# Mutations in an antibody Fv designed against Paenibacillus MutT

The target was the DNA mismatch repair protein MutT from Paenibacillus.

Target sequence: MNKWTGCAAVCMNELHELLMVRARGIDGWLVPSGSLEVNETTEECCIRETREETGYEVEIVKQLYLKQKTTSTGIEIRTFYYEVKLVGGKVNIDDPDKDIYSVAWFSIDELNKITYAYEEDKDFLIEHVKKNQ

Starting heavy and light chains, each numbered sequentially: VH: EVQLQESGPSLVKPSQTLSLTCSVTGDSVTRNGWSWIRKFPGNKLEYMGYIYYSGRTAYHPSLKSRISITRDTSKNQYYLQLNSVTTEDTATYYCARRSLNYWGQGTSVTVSS VL: DIVLTQSPATLSVTPGDSVSLSCRASQSVLRGTHWYQQKSHESPRLLIKYSKVLESGIPSRFSGSGSGTDFTLSINSVETEDFGMYFCQQKFSSPWTFGGGTKLEIK

Computed backbone of the complex, before any changes:
């Protein structure tokens, strides 16, 4: 069975805005995310993908949940979602493999209006922002 | 402008070690990832492996016992070492950024006694 | 390993023709395939990422499509500089693999 394992970073700033990106080849906004590399933990993956896609340095706070789904073509997807805290860096898109072209912080009102790359993330992300006000 | 250039021997004897150098300009080997690819006679391409900015490596499973990819950050170079070569390792060897949007010009290596 | 089978092996066309090159994967690949052109005595050149995203600087006559296991590179109105080898690639599963190539040649 084809399997894909990856990570996703749920990062809020001091204004309670959520960090999101846009990637070529994917319609809509998503959190910084990507596939696990060989000999990499999912926490290391989360920190690496956030740095590569946004330029921000983050630290792991806790695992929020594990998204599991099977695509229509039979690929089993496992994505580890981590709450992370911003510890440094500035916007700098340096991920040639992901082809990221936009980085933004969204307020909760904006999160209700944007188009999501993964619609199953919407309610989860909005609820996370609400609980951490 | 990112540029890569391979260098090393064009002829290696069976059972010896093939050693190649990739010199990088316009980018740093401490960023992103850096790959080796080879093209066999008959136009078959093989992705050999890479070294990532963290120093982590990943190798093609069939080469895992004989391949090593390393780097020297002070020279902005990275290296391929392939041990115990046979005539089946005869190929054109390319270095490339891991995104594969920048490639070296390639260096032809013949393994022959 | 994921095997990528390209067809046809050779495609002979006249400049101005529109063509499609096929790449079939032995199993489904997430986010599709990438496409490269290699002309004689040159290094491979990235054309298309993620099955359909055109690399910067690549003419718009090139396009890509497909999902799952079946992928296509299309060239609308082939130009003389387009002749050469075309390879597809997957980066979904290790080891990363290339197709066997399609040679686009002048009729």
């Amino acid at each position: 069975m084809n399997k894909w394992t990856g990570c996703a970073a749920v990062c809020m700033n001091e204004l309670h805005e959520l960090l999101m990106v846009r990637a070529r080849g994917i319609d809509g906004w998503l959190v910084p995310s990507g596939s696990l590399e060989v000999n990499e933990t999912t926490e290391e993956c989360c920190i690496r993908e956030t740095r590569e896609e946004t330029g921000y340095e983050v630290e792991i706070v806790k695992q929020l949940y594990l998204k599991q789904k099977t695509t229509s073509t039979g690929i089993e997807i496992r994505t580890f979602y981590y709450e992370v805290k911003l510890v440094g860096g500035k916007v700098n898109i340096d991920d040639p493999d992901k082809d990221i072209y936009s980085v933004a912080w969204f307020s909760i009102d904006e999160l209700n209006k944007i188009t999501y790359a993964y619609e199953e993330d919407k309610d989860f992300l909005i609820e996370h922002v609400k609980k951490n006000q | 402008e990112v540029q890569l250039q391979e260098s090393g021997p064009s002829l290696v004897k069976p059972s010896q070690t093939l050693s190649l150098t990739c010199s990088v300009t316009g980018d740093s080997v401490t960023r992103n990832g850096w790959s080796w690819i080879r093209k066999f006679p008959g136009n078959k391409l093989e992705y050999m492996g890479y070294i990532y900015y963290s120093g982590r490596t990943a190798y093609h499973p069939s080469l895992k016992s004989r391949i090593s990819i390393t780097r020297d950050t002070s020279k902005n170079q990275y290296y391929l070492q392939l041990n115990s070569v046979t005539t089946e390792d005869t190929a054109t060897y390319y270095c490339a950024r891991r995104s594969l949007n920048y490639w070296g010009q390639g260096t032809s290596v013949t393994v022959s006694s | 390993d994921i095997v990528l089978t390209q067809s046809p092996a050779t495609l002979s066309v006249t400049p101005g023709d529109s063509v499609s090159l096929s790449c079939r994967a032995s199993q489904s690949v997430l986010r599709g395939t990438h496409w490269y052109q290699q002309k004689s005595h040159e290094s491979p050149r990235l054309l298309i990422k993620y099955s359909k995203v055109l690399e910067s600087g690549i003419p718009s006559r090139f396009s890509g499509s497909g999902s799952g296991t079946d992928f296509t590179l299309s060239i609308n109105s082939v130009e003389t500089e387009d002749f050469g080898m075309y390879f597809c690639q997957q980066k979904f599963s290790s080891p990363w693999t290339f197709g066997g190539g399609t040679k686009l040649e002048i009729k």

All structures and outcomes were predicted computationally, not measured by experiment.

## Round 1: light Ser28→Ala/Phe92→Trp

Light Ser28 hydrogen-bonded to target Asn2 and the Thr73 backbone and lay against Thr73 and Ile75. Light Phe92 contacted target Asn2, Trp4 and Ile75. The double mutant was predicted to bind far worse than the starting design, which remained the current lead. It could not be placed reliably on the target. Loss of the serine hydroxyl or crowding by the larger ring may have contributed.

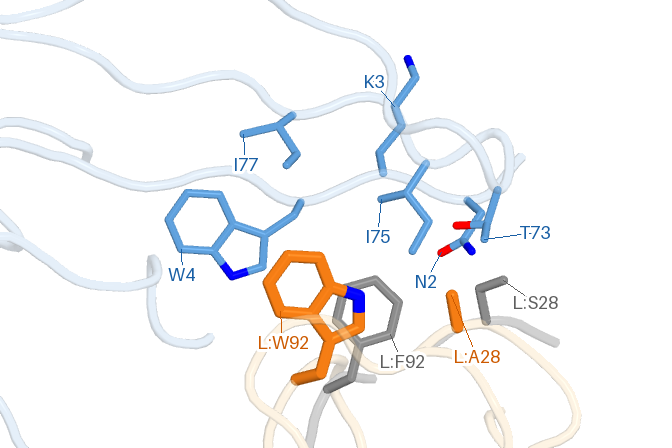
Light Ser28→Ala/Phe92→Trp near target Asn2, Trp4, Thr73 and Ile75, with old side chains gray, new ones orange and target residues blue. These views use one predicted model apiece and draw its polar contacts as dashes; the text goes by what most predictions agree on, which may be fewer bonds.

## Round 2: light Ser28→Lys

Light Ser28, the contact to target Asn2, Thr73 and Ile75, was mutated alone. Relative to the current lead, computed binding was far worse, and lysine was rejected. No dependable binding geometry emerged, suggesting that a long, charged side chain could not replace the small hydroxyl-bearing one.

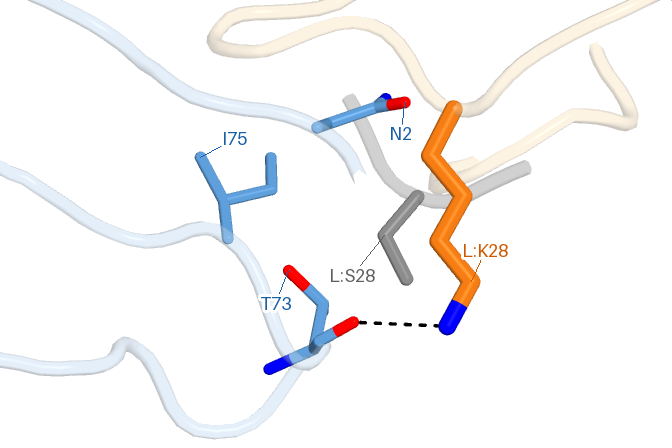
Light Ser28→Lys with target Asn2, Thr73 and Ile75.

## Round 3: light Leu30→Phe/Tyr50→Trp

Light Leu30 rested on target Trp4, Ile75 and Ile77, and light Tyr50 on target Asp99. The variant's predicted binding was on par with that of the current lead, which was retained. Phe30 reached the same hydrophobic residues, while Trp50 only grazed Asp99. Heavy Tyr52 gained contact with target Glu52, but light Ser28 and Arg31 each lost an interaction. The larger rings apparently offered no net advantage.

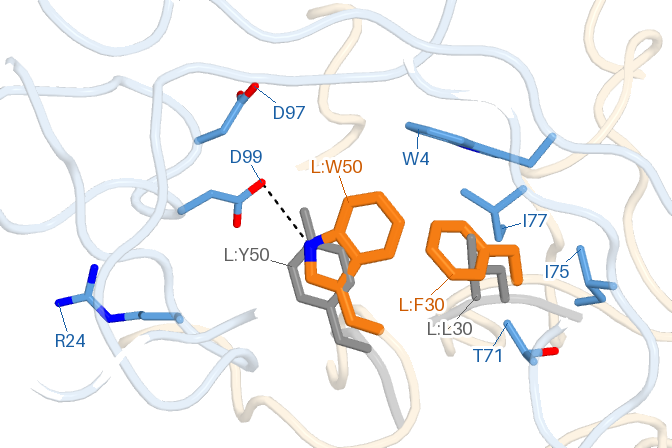
Light Leu30→Phe/Tyr50→Trp with target Trp4, Ile75, Ile77 and Asp99.

## Round 4: heavy Asn32→Pro/Tyr50→Pro

Heavy Asn32 touched target Pro96, and heavy Tyr50 hydrogen-bonded to target Glu37. The variant was predicted to perform far worse than the current lead and was discarded. Its position on the target was uncertain. Proline cannot donate a hydrogen bond and restricts the backbone, so either mutation could have distorted the binding surface.

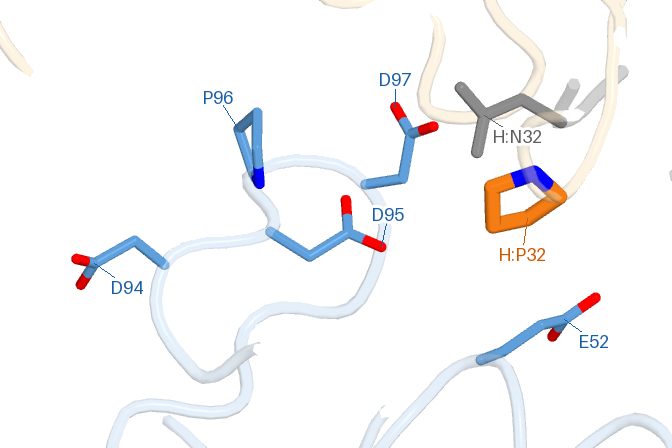
Heavy Asn32→Pro near target Asp95, Pro96 and Asp97.

## Round 5: heavy Tyr53→Ser and light Lys52→Asn

Heavy Tyr53 lay against target Arg48 and Glu52, whereas light Lys52 scarcely reached target Gly25. Binding was expected to be far worse than for the current lead, and neither mutation was kept. The complex could not be modelled with confidence. Removing the ring from the target helix was a plausible cause, although it was not tested separately.

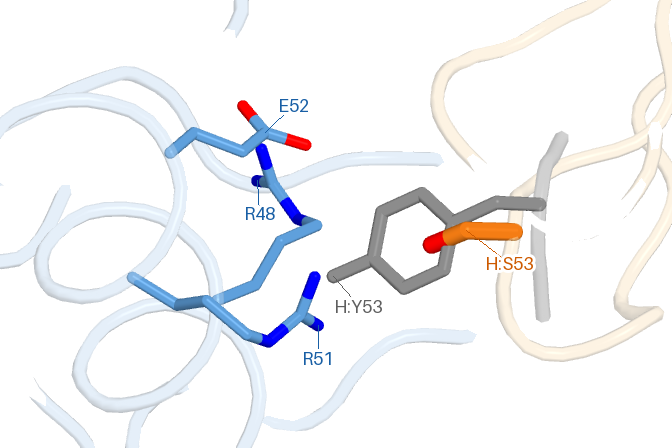
Heavy Tyr53→Ser with target Arg48, Arg51 and Glu52.

## Round 6: heavy Arg98→Lys/Asn101→Arg

Heavy Arg98 formed a salt bridge with target Glu37, and heavy Asn101 had no stable target contact. Compared with the current lead, computed binding improved, and both mutations were carried forward.

Lys98 preserved the salt bridge despite lying near the like-charged target Arg48, and Arg101 brushed target Pro96 and Asp97. Heavy Arg97 gained a salt bridge to target Asp97, while heavy Tyr102 and Tyr52 gained packing. The bridge from heavy Arg31 to target Asp94 was lost, as was packing by heavy Asn32 and light Gln27. A more positive CDR-H3 may have suited this acidic target loop.

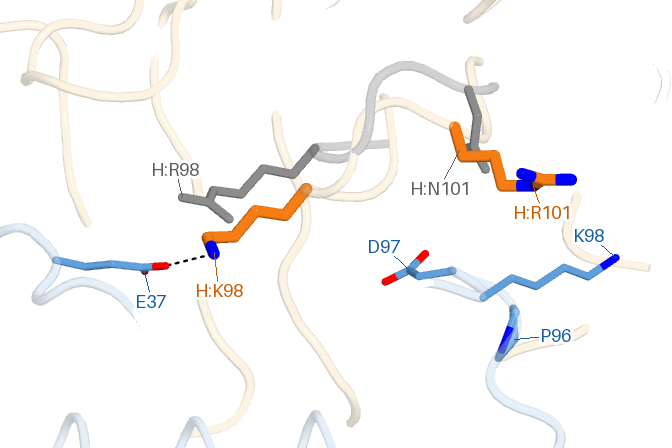
Heavy Arg98→Lys/Asn101→Arg with target Glu37, Pro96 and Asp97.

## Round 7: heavy Tyr52→Gln

Heavy Tyr52 contacted target Arg48 and Glu52 and hydrogen-bonded to the latter. The glutamine variant's predicted binding was stronger, and it became the current lead. Gln52 kept the hydrogen bond and the Arg48 contact, while neighboring heavy Tyr53 gained packing against Arg48. The slimmer amide may have let that ring settle onto the helix.

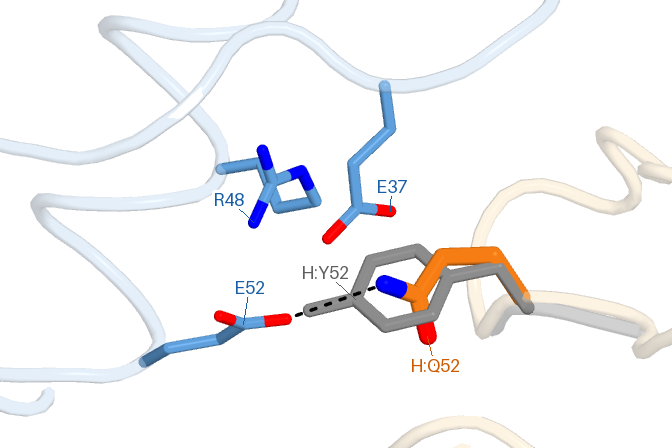
Heavy Tyr52→Gln with target Glu37, Arg48 and Glu52.

## Round 8: light Gln27→Met

Light Gln27 made only marginal contact with target Asn2. The variant was predicted to perform about as well as the current lead and was not adopted. Met27 grazed target Met1 instead, and heavy Arg101 lost its packing on target Pro96. This peripheral position seemed to contribute little with either side chain.

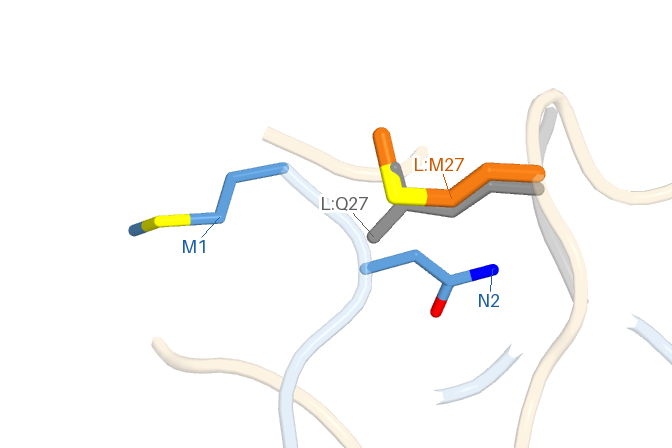
Light Gln27→Met with target Met1 and Asn2.

## Round 9: heavy Asn32→His

Heavy Asn32 now sat at the edge of contact with target Asp95. Binding with histidine was expected to be about equal to that of the current lead, so asparagine stayed. His32 approached target Asp95 and Asp97, probably too loosely to matter.

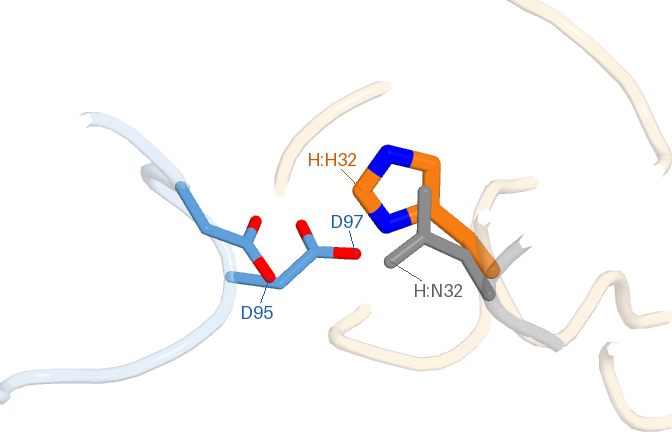
Heavy Asn32→His with target Asp95 and Asp97.

## Round 10: heavy Arg101→Val and light Ser94→Arg

Heavy Arg101 rested on target Pro96, and light Ser94 just reached target Val38. Relative to the current lead, computed binding was worse, and both mutations were dropped.

Val101 had no lasting contact. Arg94 formed a salt bridge with target Glu37 and contacted Val38, and heavy Tyr50 and Gln52 also gained interactions with Glu37. Heavy Arg56, however, lost its hold on target Glu37, Val38 and Asn39 and paired with Glu44. The new bridge may merely have displaced an existing one, while CDR-H3 lost a charge and a contact.

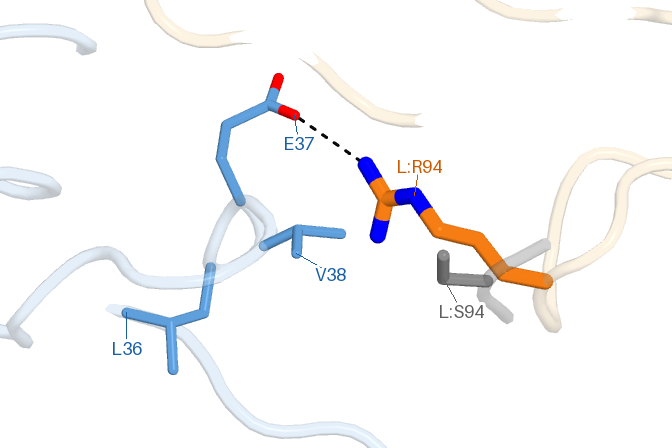
Light Ser94→Arg with target Leu36, Glu37 and Val38.

## Round 11: light Val29→Ile/Val53→Leu

Light Val29 grazed target Ile75, and light Val53 lay against target Arg24. The variant's predicted binding was stronger, making it the current lead. Ile29 remained marginal, whereas Leu53 covered both Arg24 and Gly25. Light Tyr50 lost its packing on target Asp99. The longer reach of leucine may have helped, but the two mutations were not separated.

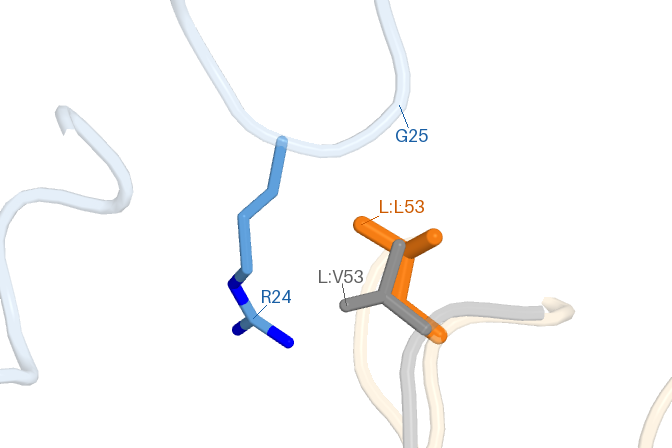
Light Val53→Leu with target Arg24 and Gly25.

## Round 12: heavy Arg97→Gln and light Ile29→Val

Heavy Arg97 formed salt bridges with target Asp95 and Asp97, and light Ile29 lightly touched target Ile75. The variant was predicted to perform worse than the current lead and was set aside. Gln97 only brushed target Pro96, while Val29 made the same faint contact as isoleucine. The lost charge pairing was the likelier explanation, though the reversion could also have contributed.

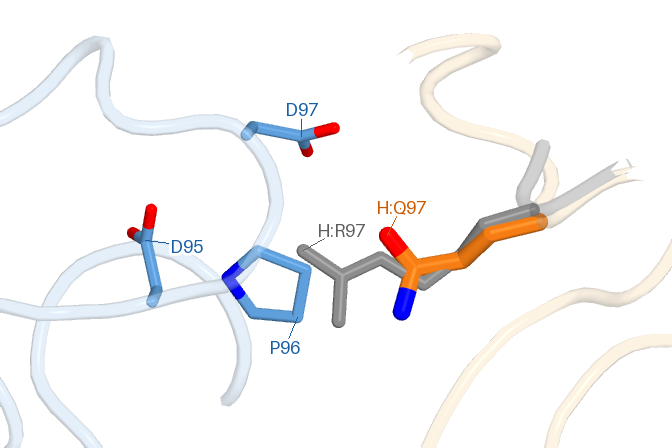
Heavy Arg97→Gln with target Asp95, Pro96 and Asp97.

## Round 13: heavy Tyr102→Leu and light Leu53→Glu

Heavy Tyr102 skirted target Pro96 and Asp97, and light Leu53 covered target Arg24 and Gly25. Binding was expected to be far worse than for the current lead, which stood.

Leu102 made no consistent contact. Glu53 kept leucine's packing but formed no salt bridge with Arg24. Light Glu55 lost its own bridge to that arginine, and light Lys49 lost its hydrogen bond to the target Asp97 backbone. New contacts from heavy Lys98 and Arg101 apparently did not compensate. A second carboxylate near Glu55 may have disrupted the local charge pairing.

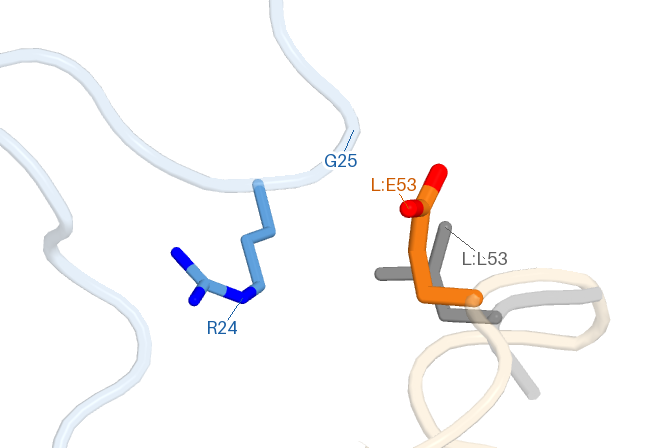
Light Leu53→Glu with target Arg24 and Gly25.

## Round 14: heavy Tyr50→Asp and light Arg31→Thr

Heavy Tyr50 hydrogen-bonded to target Glu37. Light Arg31 hydrogen-bonded to the target Arg24 backbone and lay against Ile26. Compared with the current lead, computed binding was far worse, and the pair was rejected. Asp50 lost contact, Thr31 only grazed target Trp4, and light Ser28 no longer rested on target Ile75. Both replacements were probably too short, and aspartate may also have been repelled by Glu37.

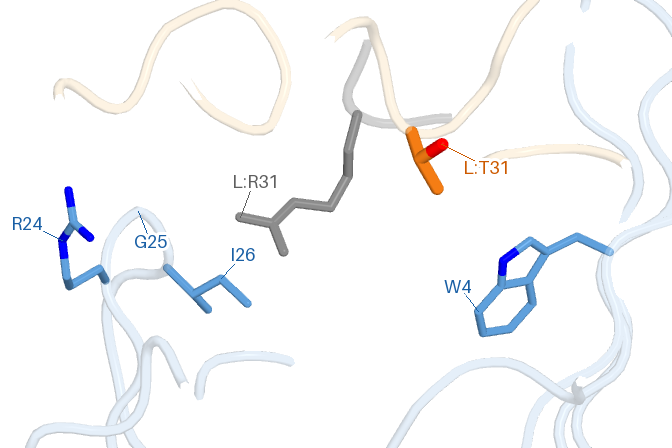
Light Arg31→Thr with target Trp4, Arg24, Gly25 and Ile26.

## Round 15: light Arg31→Glu/Phe92→Tyr

Light Arg31 engaged target Arg24 and Ile26, and light Phe92 contacted target Asn2, Trp4 and Ile75. The variant's predicted binding was far weaker than that of the current lead, and it was not kept. Glu31 had no persistent contact. Tyr92 still lay against Trp4 and Ile75 and hydrogen-bonded to Asn2, while light Ser28 gained a hydrogen bond to target Thr73. The contacts pointed toward the loss of Arg31, whose backbone hydrogen bond a carboxylate could not donate, but that mutation was not isolated.

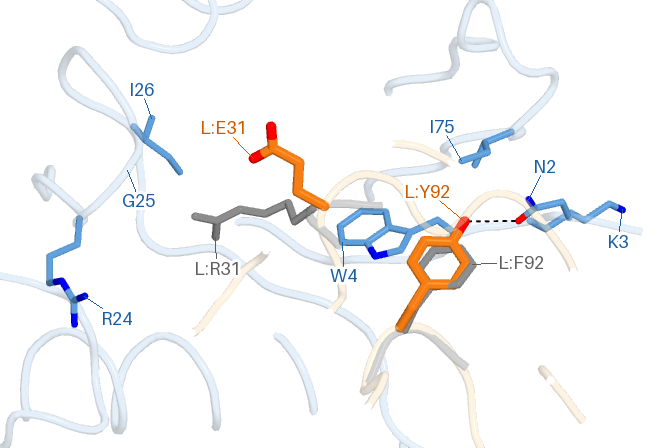
Light Arg31→Glu/Phe92→Tyr with target Asn2, Trp4, Arg24, Ile26 and Ile75.

## Final design

The best design came from round 11 and carried heavy Tyr52→Gln/Arg98→Lys/Asn101→Arg and light Val29→Ile/Val53→Leu. Its interface was modelled with confidence, and its predicted binding was far better than that of the starting design.

Final sequences: VH: EVQLQESGPSLVKPSQTLSLTCSVTGDSVTRNGWSWIRKFPGNKLEYMGYIQYSGRTAYHPSLKSRISITRDTSKNQYYLQLNSVTTEDTATYYCARKSLRYWGQGTSVTVSS VL: DIVLTQSPATLSVTPGDSVSLSCRASQSILRGTHWYQQKSHESPRLLIKYSKLLESGIPSRFSGSGSGTDFTLSINSVETEDFGMYFCQQKFSSPWTFGGGTKLEIK

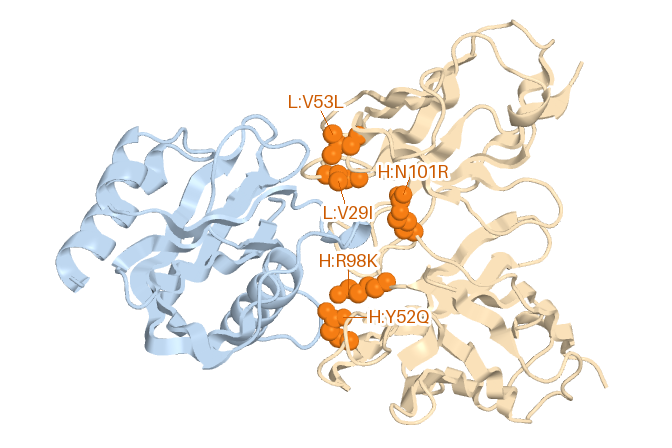
The final complex, with the target pale blue, the binder pale orange and side chains differing from the start as orange spheres.

## What the predictions favored

On the heavy chain, the predictions favored positive side chains facing the target's acidic loops: Arg97 at Asp95 and Asp97, Arg101 nearby at Pro96, and Lys98 and Arg56 at Glu37. Heavy Tyr50 supplied a further hydrogen bond to Glu37. Against the target helix bearing Arg48 and Glu52, they favored a slim amide at heavy position 52 beside the ring of Tyr53.

On the light chain, they favored a small serine at position 28 and hydrophobic residues at 30 and 92 over the patch formed by target Trp4, Ile75 and Ile77. The target loop from Arg24 to Ile26 was best matched by light Arg31, nonpolar Leu53 and a salt bridge from Glu55, while light Lys49 paired with target Asp99.

Predicted binding fell with lysine at light position 28. It also fell in variants that introduced heavy-chain prolines, removed CDR-H3 arginines, shortened heavy Tyr53, or placed acids at heavy 50, light 31 or light 53, although each of these changes accompanied another mutation. Of the individual effects, only those of heavy Tyr52→Gln, light Ser28→Lys and the neutral exchanges at light 27 and heavy 32 were isolated.